A tryptophan in one of the target's helices marks this site, alongside a tyrosine, a lysine and a glutamate. The target is a winged helix-turn-helix domain-containing protein from Candidatus Altarchaeota, and the binder is a nanobody. All structures and binding changes here are computed, not observed.

Target sequence: MDISSETGTTAGKVYSLLESQESREARLSEVKKQVGGRYVDYALGWLLRENKISIESRGKTSIVRLN

Starting nanobody: QVQLQESGGGLVQAGGSLRLSCAASGTSESPAIMGWYRQAPGKEREFVATINLYGRTKYADSVKGRFTISRDNAKNTVYLQMNSLKPEDTAVYYCAVTFDFFARSLGEDSYWGQGTQVTVSS

Backbone model:
Amino acid sequence: MDISSETGTTAGKVYSLLESQESREARLSEVKKQVGGRYVDYALGWLLRENKISIESRGKTSIVRLN
Amino acid sequence: QVQLQESGGGLVQAGGSLRLSCAASGTSESPAIMGWYRQAPGKEREFVATINLYGRTKYADSVKGRFTISRDNAKNTVYLQMNSLKPEDTAVYYCAVTFDFFARSLGEDSYWGQGTQVTVSS
Repeated sequence: MDISSETGTTAGKVYSLLESQESREARLSEVKKQVGGRYVDYALGWLLRENKISIESRGKTSIVRLN
Repeated sequence: QVQLQESGGGLVQAGGSLRLSCAASGTSESPAIMGWYRQAPGKEREFVATINLYGRTKYADSVKGRFTISRDNAKNTVYLQMNSLKPEDTAVYYCAVTFDFFARSLGEDSYWGQGTQVTVSS
């Protein structure tokens, strides 16, 4: 199984999850819980690098938002 | 190899209801988008409804309020509850899926079922 392919699929799932939210955002912990998989951090990094998402801290909580 | 099996079609009187099902097999991944298209005799295939992995739905204007799409991700199965059926809903209904999680809709590179006939008598 290819790490690159699995990371890409996981990134698509993060995108799909955020897209399904009316606010286009979700808590980082919820994103990881619902999307799952061993490469979710890689997927988040890729989405950040491609400027498709933003991650910001709100107190002790991080929020992931579609750009 | 991904295969789609539609079921639940049939003959029903106007005003009646049917529930279509479509199970995707031959894959360990849940489809990114599952949905339904229909084709009446002599017409182009038209969009009916889609649902993504996380529950976002889209409907054609002609079916809003009457049809409800849902999915069971554990079974890789999509359902179409069709209420208040009209003779105009008579068509072959096709299930379709894609595994492209960045897609916003189904397209030519989607997997398609063989179709199930729905006939609504007046």

Numbering runs sequentially along each chain, not by an antibody scheme. Initially, the binder's F102 lies against that tryptophan, target W46, with F101 and R104 nearby in CDR3. CDR2 contributes L53, Y54 and R56, while E29 in CDR1 pairs with target K13. Every replacement is made in the binder's parent sequence, the best design so far.

## Variant 1

What do L53→I and Y54→L do in CDR2?

Predicted binding is much weaker. In the parent, L53 touches target K13, and Y54 rests on K13, S16 and L17. The variant has no reliable placement, perhaps because leucine cannot match the ring's broad surface.

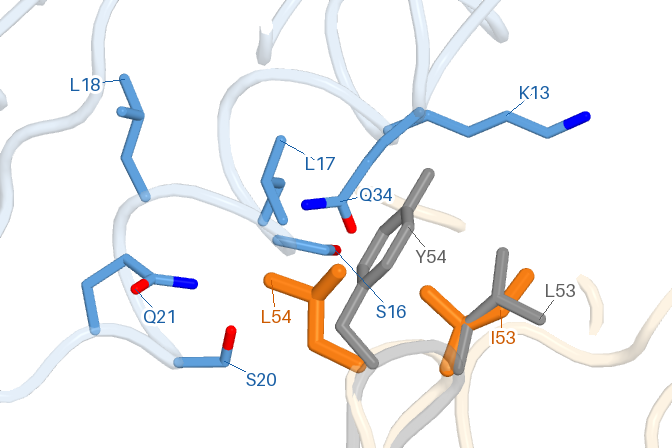
L53→I and Y54→L, overlaid on the parent's pose near target K13, S16 and L17, with old side chains gray, new ones orange and target residues blue. Only one of the repeated predictions is pictured each time, with dashes for its possible hydrogen bonds; the description keeps to bonds found in a majority of the models.

## Variant 2

How do N52→Y, F102→V and R104→Y fare together?

They bring a large predicted loss. N52 only grazes target S16 and S20, but F102 fits against A11, G12, Y15, W46 and L47, and R104 forms a salt bridge with E19. Losing both ring and charge may explain why no dependable complex emerges.

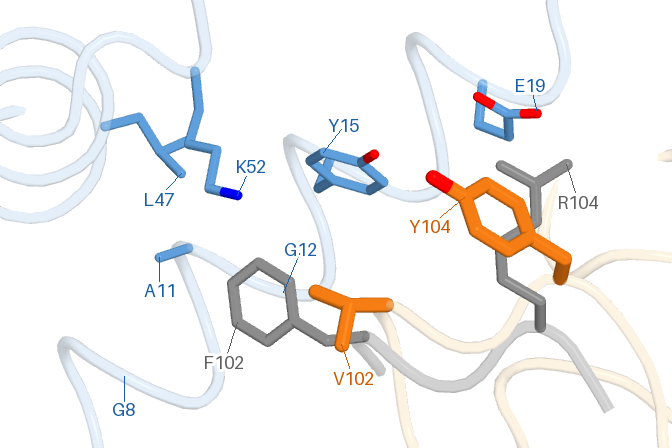
F102→V and R104→Y beside target A11, Y15, E19 and L47.

## Variant 3

What follows from F101→T and F102→W in CDR3?

The variant is predicted to bind far more tightly and becomes the parent sequence. T101 keeps the packing on target G12 and K13 and the backbone hydrogen bond to S16, and now hydrogen-bonds to the T9 backbone. W102 retains the phenylalanine's contacts, reaches K52 and bonds to the G8 backbone. Binder N52 also gains a hydrogen bond to S20. Both new side chains combine packing with a hydrogen-bond donor, so either could contribute.

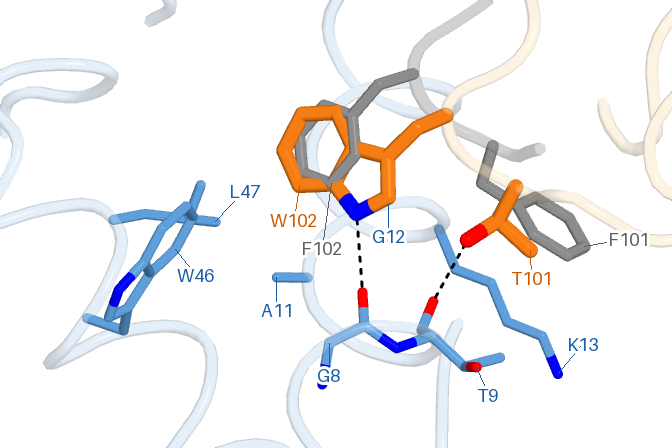
F101→T and F102→W among target G8, T9, G12, W46 and L47.

## Variant 4

What happens with E29→L, L53→R and Y54→S?

They are expected to reduce affinity sharply, and the pose becomes uncertain. E29 has no steady contact in this parent. Likelier causes are arginine's positive charge beside target K13 and the loss of Y54's ring from K13, S16 and L17.

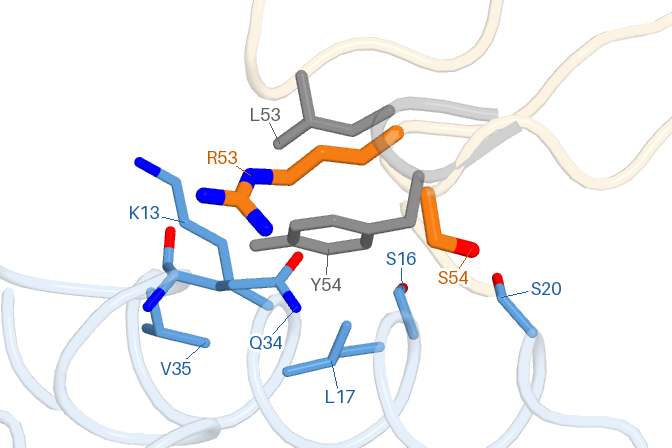
L53→R and Y54→S overlaid on the parent's pose near target K13, S16 and L17.

## Variant 5

How does L53→F with T101→V compare?

Predicted binding is far weaker, with no trustworthy pose. Valine resembles threonine in shape but lacks a hydroxyl to bond with the target's T9 backbone. The bulkier residue beside K13 could also be responsible.

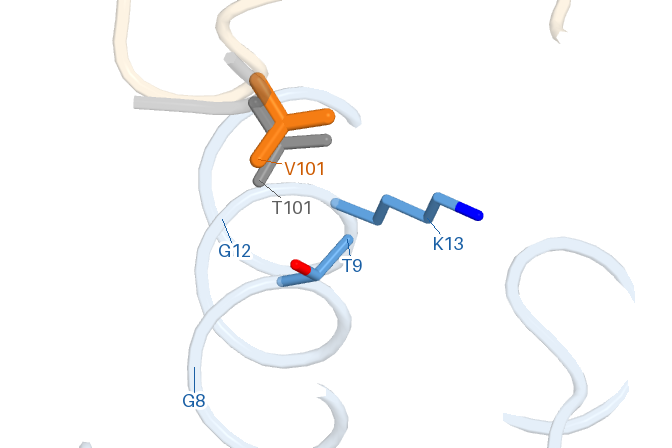
T101→V near target T9, G12 and K13.

## Variant 6

What is the effect of L53→M and R56→E?

The result is a steep predicted loss. R56 packs against target E19 and S20, holding E19 by a salt bridge and a hydrogen bond to its backbone. Glutamate might repel E19, though the unresolved pose leaves methionine's part near K13 unknown.

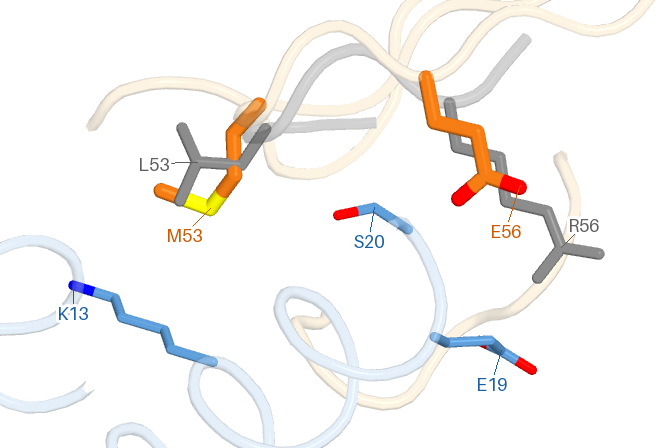
L53→M and R56→E beside target K13, E19 and S20.

## Variant 7

What about L53→Y and T101→Q?

This pair is predicted to bind much more weakly and finds no settled position. Glutamine is polar but may be too long to reproduce threonine's bond to target T9. Tyrosine also adds bulk by K13.

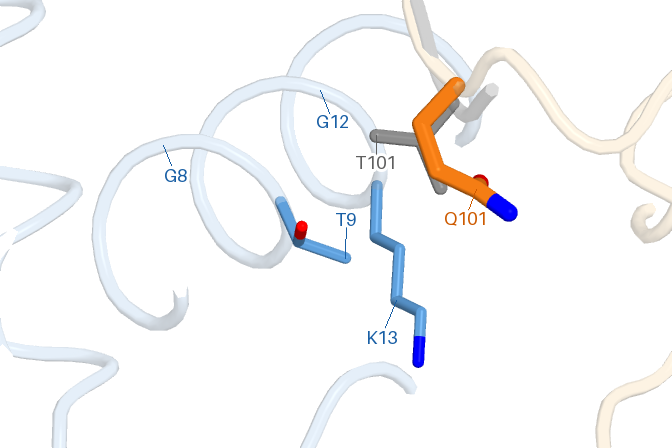
T101→Q near target T9, G12 and K13.

## Variant 8

How does CDR2 respond to L53→P and Y54→I?

Predicted affinity falls sharply, leaving the binding geometry in doubt. Proline may distort the loop beside target K13, while isoleucine offers S16 and L17 no flat ring.

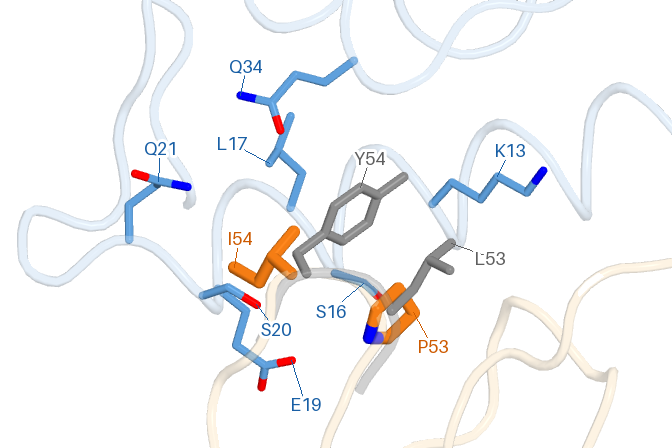
L53→P and Y54→I overlaid on the parent's pose near target K13, S16 and L17.

## Variant 9

What comes of R56→K, T101→Y and W102→I?

A large loss is predicted, without a credible complex. Lysine preserves the charge near target E19, but tyrosine may crowd T9 and G12. Isoleucine can neither bond to G8 through its side chain nor match tryptophan's breadth.

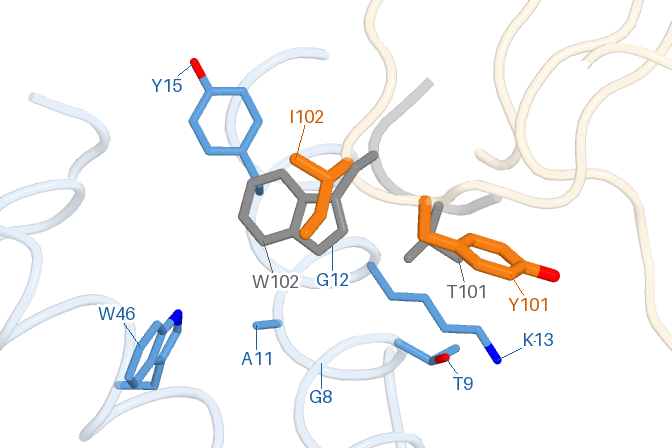
T101→Y and W102→I among target G8, T9, G12, Y15 and W46.

## Variant 10

Where do L53→F and R104→Y lead?

They are expected to reduce affinity greatly. R104 lies against target Y15 and pairs with E19, a salt bridge that neutral tyrosine cannot make. With no convincing pose, the ring introduced near K13 remains a suspect too.

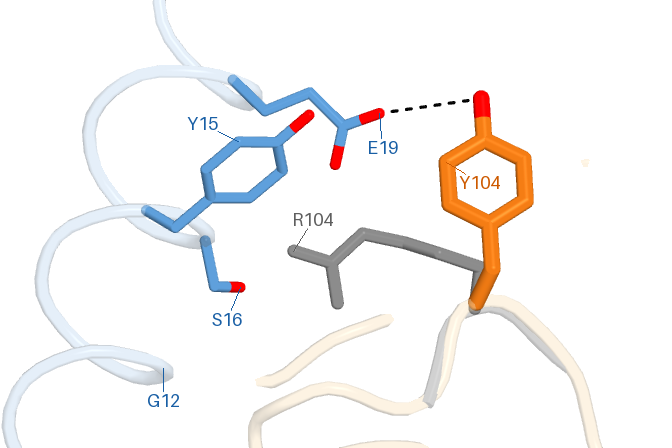
R104→Y beside target Y15, S16 and E19.

## Variant 11

What do R56→L and E108→D change?

Predicted binding is stronger, and both replacements enter the parent sequence. L56 still packs on target E19 and S20 but gives up arginine's salt bridge and hydrogen bond, so these appear dispensable. Position 108 in CDR3 has no lasting contact before or after. The contacts do not explain the gain.

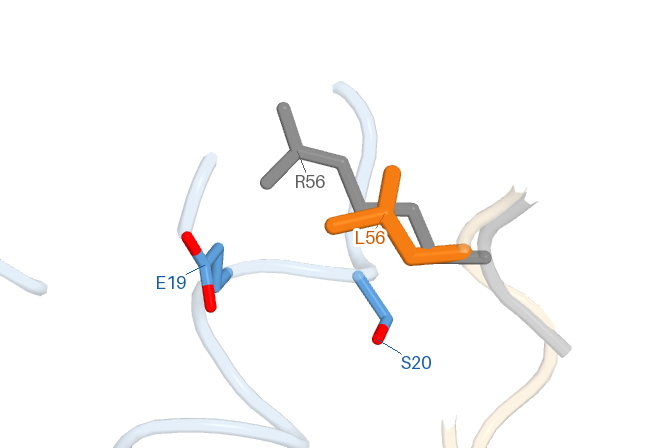
R56→L beside target E19 and S20.

## Variant 12

How do S28→T and I33→L in CDR1 fare with L56→G?

They are expected to enhance affinity, and all are carried forward. G56 trades packing for a backbone hydrogen bond to target S20, and binder N52 gains one to the S16 backbone. Meanwhile, L53 largely leaves K13 and R104 leaves Y15. Glycine may let CDR2 settle differently, though the CDR1 replacements could help without steadily touching the target.

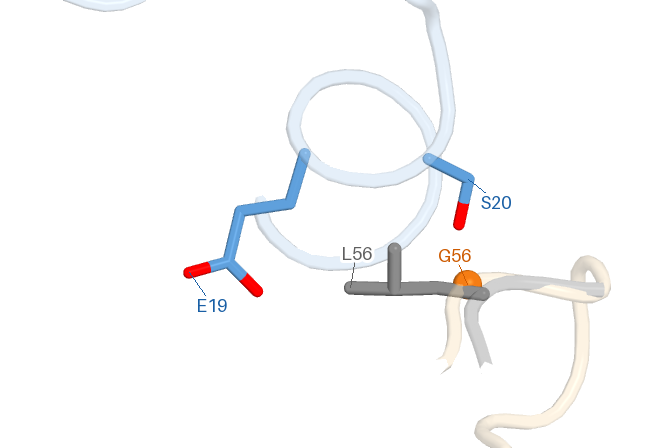
L56→G beside target E19 and S20.

## Variant 13

What results from G56→H and W102→F?

The variant is predicted to bind far more weakly. H56 packs on target E19 and S20 and bonds to the E19 backbone, in place of glycine's bond to S20. F102 keeps A11, G12 and Y15 but loses W46, L47, K52 and the bond to G8. That shrunken contact is a plausible cause, although histidine may share the blame.

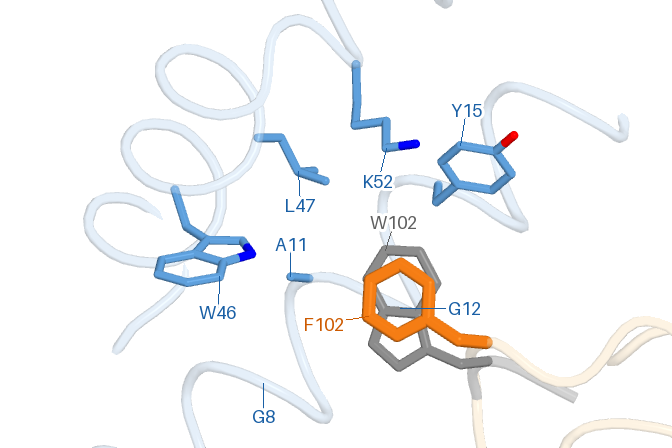
W102→F among target G8, Y15, W46, L47 and K52.

## Variant 14

How do N52→Y and R104→G perform?

The predicted loss is large, and no firm pose remains. In the parent, N52 hydrogen-bonds to target S20 and the S16 backbone, where tyrosine is probably too bulky. Glycine removes the side chain with which R104 reaches S16 and E19.

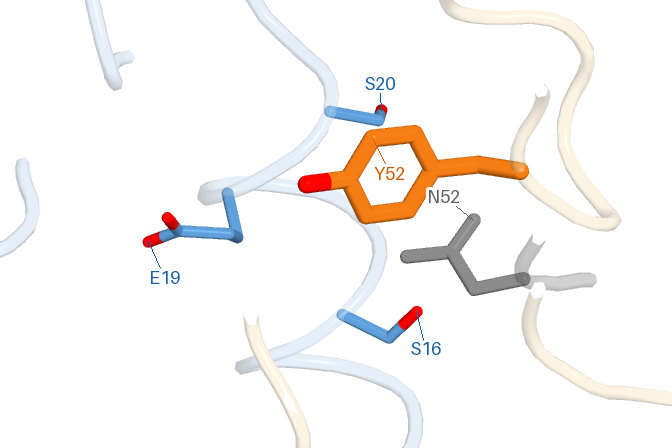
N52→Y near target S16, E19 and S20.

## Variant 15

What is the outcome of Y54→V and R104→K?

Predicted binding is much weaker, with the nanobody's placement unclear. Valine offers less surface to target K13, S16 and L17. Lysine keeps the charge but may not engage S16 and E19 together as arginine does.

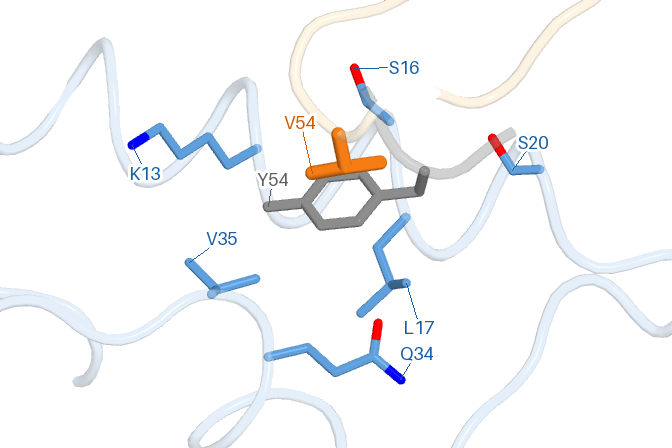
Y54→V near target K13, S16 and L17.

## Variant 16

What happens with L53→M and Y54→N?

Affinity is expected to drop steeply, and the pose is unreliable. L53 now only brushes target K13, so suspicion falls more on exchanging Y54's broad contact with K13, S16 and L17 for a small amide.

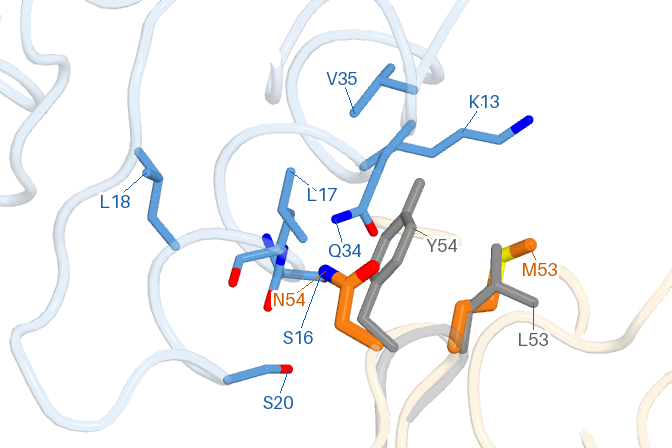
L53→M and Y54→N overlaid on the parent's pose near target K13, S16 and L17.

## What the target wants

The best design is variant 12, which has a confidently modelled interface and is predicted to bind far more tightly than the start.

Final nanobody: QVQLQESGGGLVQAGGSLRLSCAASGTTESPALMGWYRQAPGKEREFVATINLYGGTKYADSVKGRFTISRDNAKNTVYLQMNSLKPEDTAVYYCAVTFDTWARSLGDDSYWGQGTQVTVSS

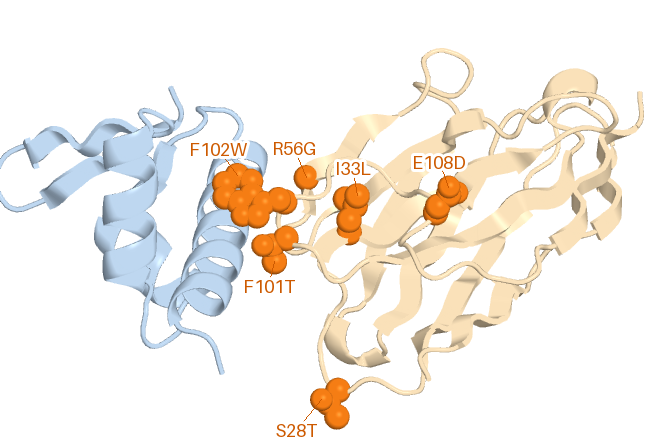
The final complex, with the target pale blue, the binder pale orange and side chains that differ from the start as orange spheres.

In CDR3, the predictions favor tryptophan at 102, spanning target A11, G12, Y15, W46, L47 and K52 while bonding to G8. They favor a small hydroxyl-bearing threonine at 101 beside T9, and arginine at 104 to engage S16 and E19.

In CDR2, they favor asparagine at 52 for hydrogen bonds to S16 and S20, and tyrosine at 54 across K13, S16 and L17. Position 56 needs no positive charge, and glycine serves there through its backbone. Leucine is the safest choice at 53 despite its slight contact, since every variant replacing it brings a predicted loss.

Because replacements always come in combination, individual effects remain inferences. On that footing, the predictions argue against smaller side chains at 54 or 102, bulk at 52 or 101, an acid at 56 facing E19, and giving up arginine at 104.